# A minibinder against a Roadblock/LAMTOR2 domain-containing protein

A lone tryptophan, the only one in the target sequence, lay on a strand at the edge of the binding site, near an arginine and a helical face bearing lysines and small side chains. The target was a Roadblock/LAMTOR2 domain-containing protein from unclassified Candidatus Bathyarchaeota, and the binder was a helical chain of 64 residues. All structures and outcomes described here were computed, and none has been tested experimentally.

Target sequence: MSREERVLEALKESEDGLTIQEVIRKTGISKTAAIKYLATFKMAGKADFVESGPTRLWRLVTHKRVKKPSGKGGILKSLLRELTERADLTGSAIVKGEGVVLAAVLPKNMDYDKLETLASSLMRAGVRSIELAGMERFEEITVKGSKGRILALNEDGTFLIAFCKPDTMLGSVKLEMEELSKRIREALDSE

Starting binder: MDVYDELDPEEKKIFDIMAEKVEEFDDPELENILEDWLMFANNPEAFKEIWEEFLKVVKEKRKR

Structure prediction before any mutation:
């Protein structure tokens, strides 16, 4: 049973909720791991807590509660997860400027440093190539490798990046990305 | 998948520092702040404010 499942089971067995110390005792996981999982469950709407002084009593959320989106950053990550699932991607990202990652669903074996370097390289190559060719505005770039493809769309300086499987139908991915880019612009503009 | 996996590299570094202090001090106030920090990871302004609060509390706890 995974650590995440152990925490859920402990909360499920309790009628009145658990303190973090009780979660640790019942599950045997580290305090830091418990904090990560409890925070994850609360953000997903699966758990919440009530406070009594410094003490938080964690419990499962009843099925009558409806979670609201928590903010604009959450909206961007949520949109990327939707794209990644719908298009069966290995990852996706929203990047602005010269490689600033606004949000990402990281591919396997990639970290944010590699993602920033990759995004910066793609943008620089695309912008420079279009500039030298006299083609005005860089709009999109596709890079095909033997084990995957990368598709990046430039929406007025904001880049939406899709990490695709080798056999992915890029036409359908591009359509999903274009549809989503309108929603991304709306989220960014409402700041 | 957990909330840590969705943090950027700088955020993960900050989390690791906070986690170390939470284990060191074994204090509910620091634990609650770390929990709050994770729940606001997508809001850069709140993220910074909660991080600054964490450091302030750590400094106070060291005087004891």

The starting binder met the target helix spanning K31 to M43 with its N-terminal loop and first two helices. Acidic residues in its second helix reached target R56 and the tryptophan, W58. Each variant was compared with the template, meaning the best design so far. All swaps refer to binder residues.

## The N-terminal loop and the margins of the interface

The first swap, F25Y, added a hydroxyl to a first-helix ring that had no steady contact with the target. Following it, the complex was predicted to be about equally stable, and the template was retained. The pose shifted, but the tyrosine likewise found no lasting partner.

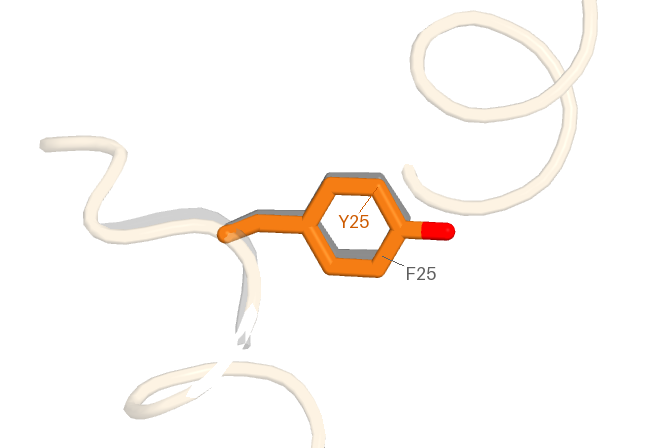
The F25Y swap, with no target residue near enough to draw; close-ups show the old side chain in gray, the new one in orange and target residues in blue. Dashes in these pictures mark polar contacts in a single prediction; the text counts only contacts that most of the models share.

D2T replaced a loop aspartate that rested against target Y37. This variant was a better predicted binder and became the template. The threonine touched both K36 and Y37, while binder V3 gained side-chain contact with target T40. A small, neutral, branched residue may have seated the loop more closely against the helix.

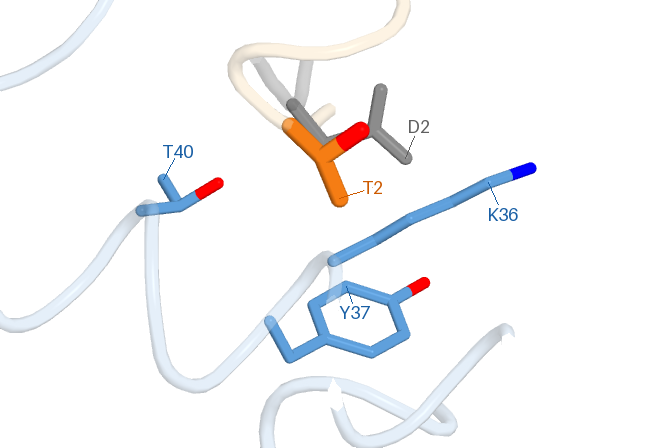
D2T beside target K36, Y37 and T40, with the old binder laid onto the new pose.

M39I exchanged a flexible second-helix methionine, which lay against target A39, K42 and M43, for a branched residue. Predicted binding was essentially preserved, and the swap was not adopted. Isoleucine reached the same residues, suggesting that this patch accepted either hydrophobic shape.

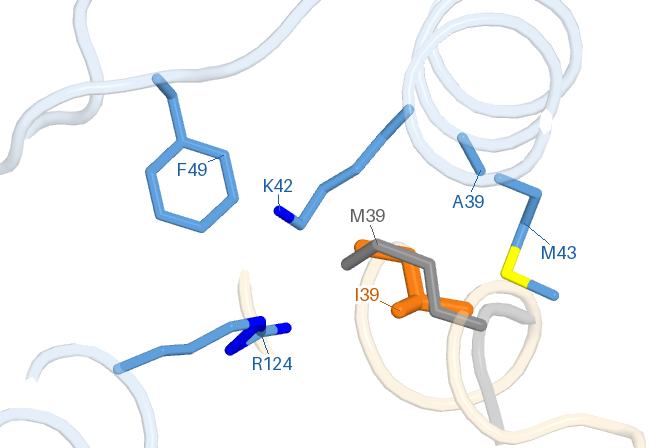
M39I with target A39, K42, M43, F49 and R124, the old binder overlaid on the new pose.

## The second helix and its surroundings

The next variant combined E23D, E35A and E49A. Binder E23 had hydrogen-bonded to target T32, including its backbone; E35 had touched I35 and W58 and formed a salt bridge with R56; E49 had no steady contact. Together the swaps strengthened predicted binding and were carried forward. The pose shifted, leaving D23 only grazing K31 and T32, A35 only grazing I35, A39 and R56, and A49 without a partner. Shorter side chains may have allowed a better overall fit despite the lost polar bonds, although no single swap could be credited.

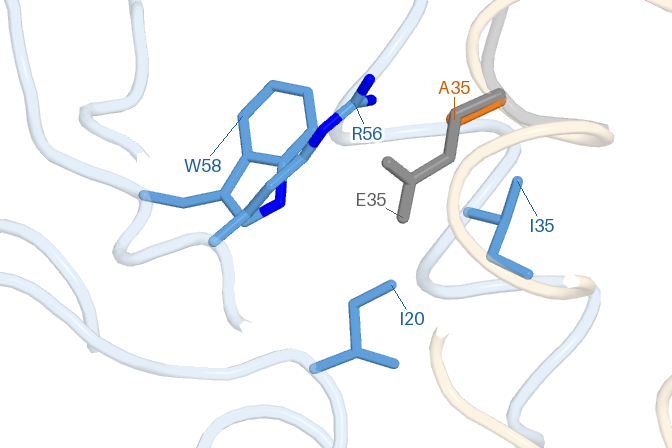
E35A among target I20, I35, R56 and W58.

A41Q lengthened a residue just after the second helix that made no regular target contact. The modelled complex was more stable, and the variant became the template. Glutamine did not engage the target either, but binder V3 now reached target A39, so the benefit was presumably indirect.

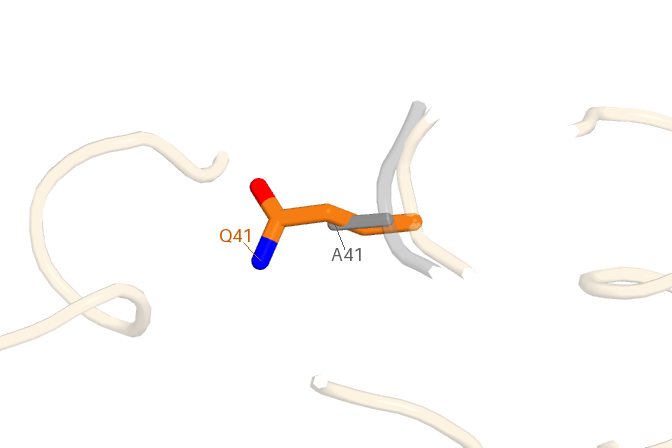
A41Q, with no target residue close enough to be drawn.

F40Y altered the neighbouring ring at the end of the second helix, also without a steady partner. The variant was predicted to bind better than the template and replaced it. Tyrosine made no lasting contact, and a hydrogen bond from binder E31 to target Q21 disappeared, so the contacts did not explain the gain.

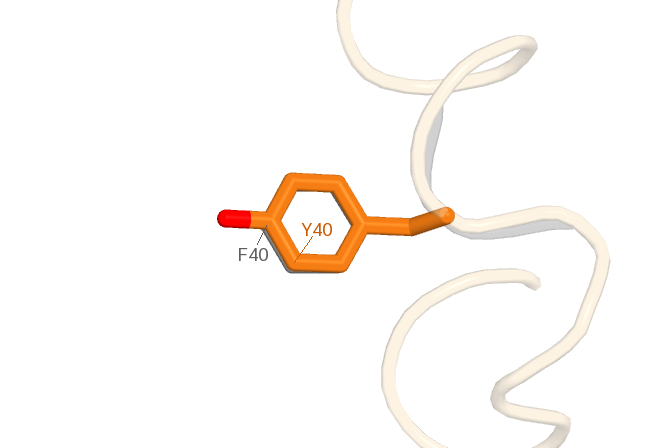
F40Y, shown without target residues because none lay nearby.

## The chain ends and the central contacts

M1H, F54S and K63A were introduced together. Binder M1 had brushed target T40, while F54 and K63, in the third helix, had no steady contacts. Predicted binding was severely impaired, and the swaps were discarded. H1 still brushed T40, and S54 and A63 remained unengaged; binder E31 regained its bond to Q21, while V3 lost target A39. Replacing a large aromatic residue with serine may have undermined the binder's own core, but that swap was not tested alone.

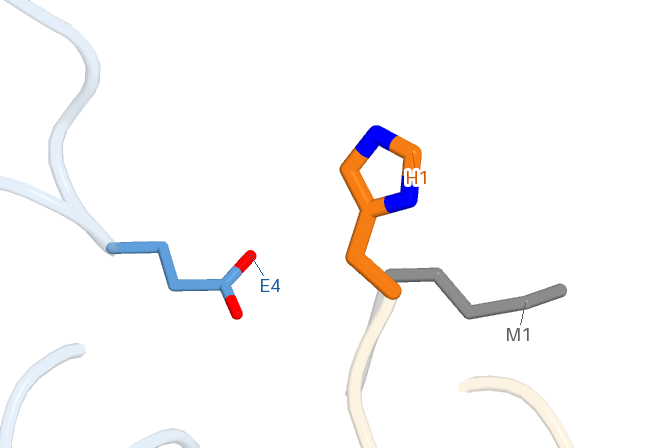
M1H near target E4.

Another variant carried T2N, D23I and L34F. In the template, T2 lay against target K36 and Y37, D23 lightly touched K31 and T32, and L34 met I35. The combination greatly weakened predicted binding and was set aside. No reliable pose emerged, so new contacts could not be assigned. Crowding of I35 by phenylalanine was one possible cause, as were a poorer fit of asparagine in the loop and the loss of an acid near K31.

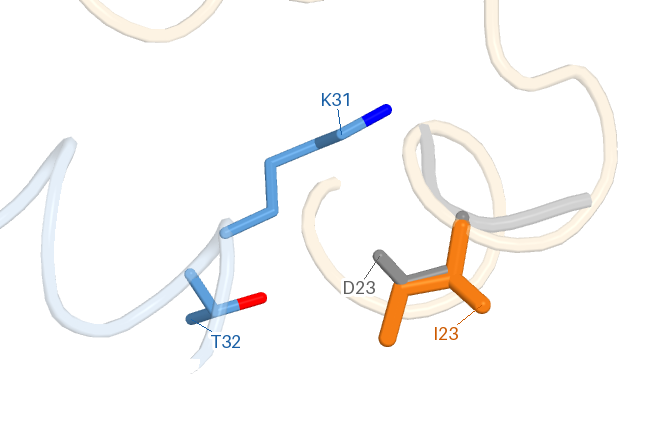
D23I near target K31 and T32, with the variant laid onto the earlier design's pose.

M39I then returned alongside E31D and F47L. Binder E31 had lain against target K31 in a salt bridge, M39 by now touched A39, K42, M43 and W58, and F47 had no steady contact. Following these swaps the complex was predicted to be more stable, and all were kept. D31 preserved the contact and the salt bridge, I39 touched only A39 and K42, and L47 stayed unengaged, while binder L38 regained contact with target I35. The second helix may have settled more snugly. Since M39I alone had been neutral on an earlier template, the gain could have come from the other swaps or from the combination.

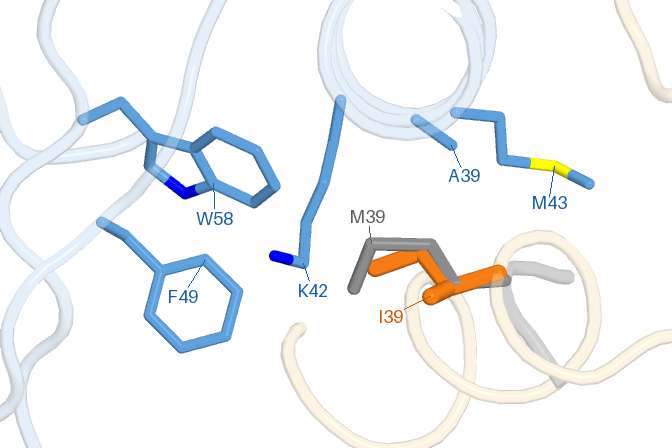
M39I with target A39, K42, M43, F49 and W58, the old binder superposed on the new pose.

## Around target K36, R56 and T40

Y4M removed an aromatic ring that lay along target K36. This variant was a worse predicted binder than the template and was dropped. Methionine still touched K36, but a flexible chain probably covered the lysine's hydrocarbon stem less effectively than a flat ring.

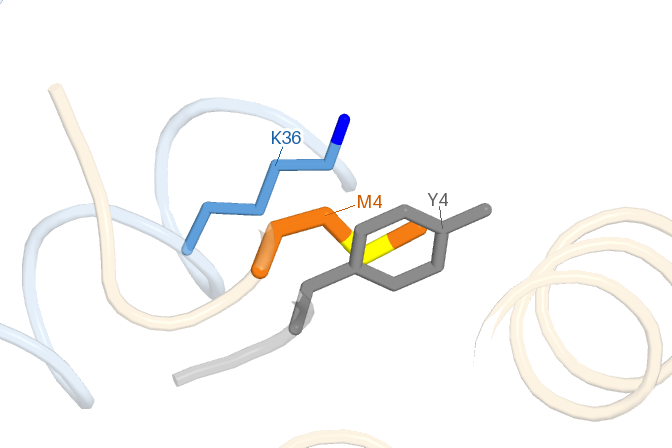
Y4M against target K36.

Y4F removed only the hydroxyl from the same tyrosine beside K36. Predicted binding was largely preserved, and the template kept its tyrosine. Phenylalanine maintained the contact, which, together with the methionine result, suggested that the ring mattered more than the hydroxyl.

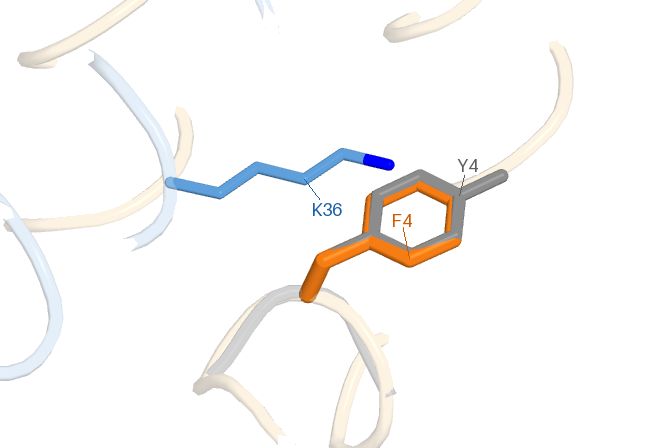
Y4F against target K36.

E29R reversed the charge of a second-helix residue with no steady target contact. The swap left modelled binding about as it was and was not retained. Arginine found no partner either, consistent with a position where charge mattered little to the interface.

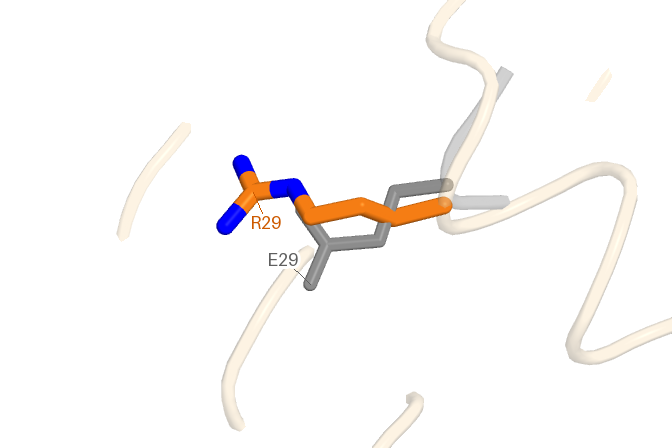
E29R, with no target residue within drawing range.

E6D in the N-terminal loop was combined with L55M and K56R in the third helix; none of the original residues contacted the target consistently. The predicted complex was about equally stable, and the template stood. The replacements also made no steady contacts, and their similar chemistry probably disturbed little.

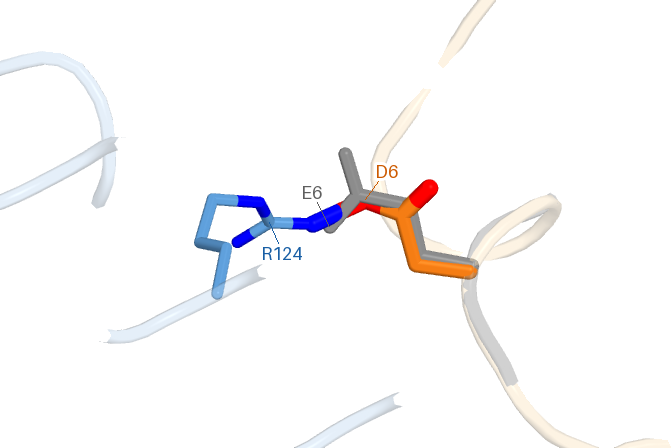
E6D and target R124, with the old binder laid onto the new pose.

D36E lengthened the aspartate that formed a salt bridge with target R56. The variant was expected to bind less well than the template and was rejected. Glutamate kept the salt bridge, but binder N32 lost its hydrogen bond to the backbone of target P54. The extra methylene seemed to preserve the charge pairing at the expense of the neighbouring geometry.

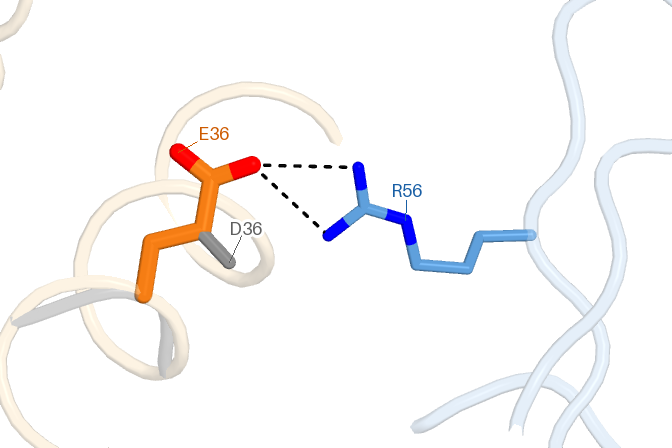
D36E and target R56, with the old binder overlaid on the new pose.

V3F, F15H and V22A changed a group of hydrophobic contacts. Binder V3 had lain against target A39, T40 and M43 and made a backbone hydrogen bond to T40; F15 had covered T32 and K36; V22 had touched K31. Predicted binding was sharply impaired, and the swaps were not kept. In a shifted pose, F3 retained its contacts with T40 and M43 but lost A39, H15 barely reached T32 and K36, and A22 made a backbone hydrogen bond to K31. Binder D31 gained contact with I35, and N32 traded its bond to P54 for a backbone bond to R56. These new contacts apparently could not offset poorer hydrophobic coverage, though the individual swaps were not separated.

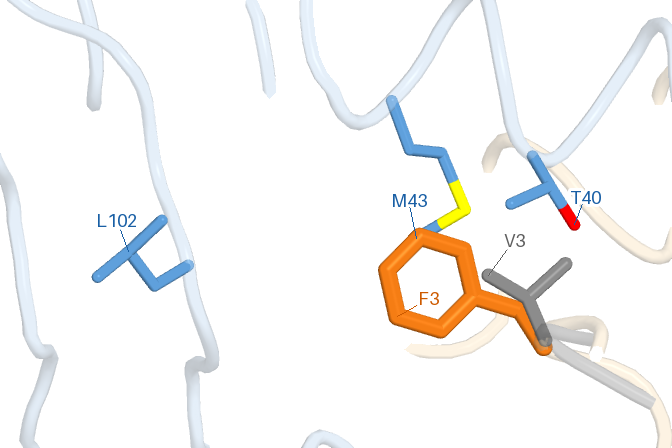
V3F with target T40, M43 and L102, the old binder superposed on the new pose.

## The interface as a whole

The best design carried D2T, E23D, E31D, E35A, M39I, F40Y, A41Q, F47L and E49A. It was predicted to bind far better than the starting binder, with a confidently modelled interface.

Final binder: MTVYDELDPEEKKIFDIMAEKVDEFDDPELDNILADWLIYQNNPEALKAIWEEFLKVVKEKRKR

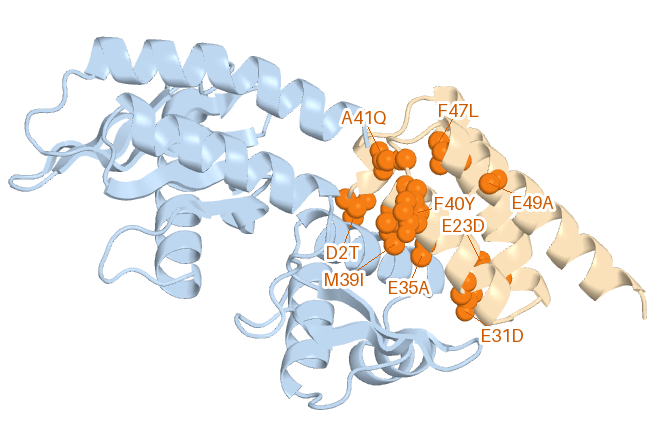
The final complex, with the target in pale blue, the binder in pale orange and the side chains that differ from the start as orange spheres.

The predictions favored hydrophobic coverage of the target helix, flanked by short acidic side chains. In the binder's N-terminal loop, this meant threonine at position 2 against K36 and Y37, valine at 3 against A39, T40 and M43, and either tyrosine or phenylalanine at 4 along K36. Binder F15 and V22 covered T32, K36 and K31, while L34 and L38 met I35, with L38 also reaching K36 and A39. Position 39 accepted methionine or isoleucine beside A39 and K42. At the flanks, binder D26 and D31 paired with target K31, D36 paired with R56, and N32 bonded to the backbone of P54. Steady contact with the tryptophan was not required, and tyrosine at 40 and glutamine at 41 were favored without engaging the target.

The predictions argued against methionine at binder position 4 and a longer acid at 36. More tentatively, because these swaps came only in combinations, they discouraged bulky rings at 3 and 34, asparagine at 2, isoleucine at 23, and smaller or more polar replacements for F15, V22 and F54.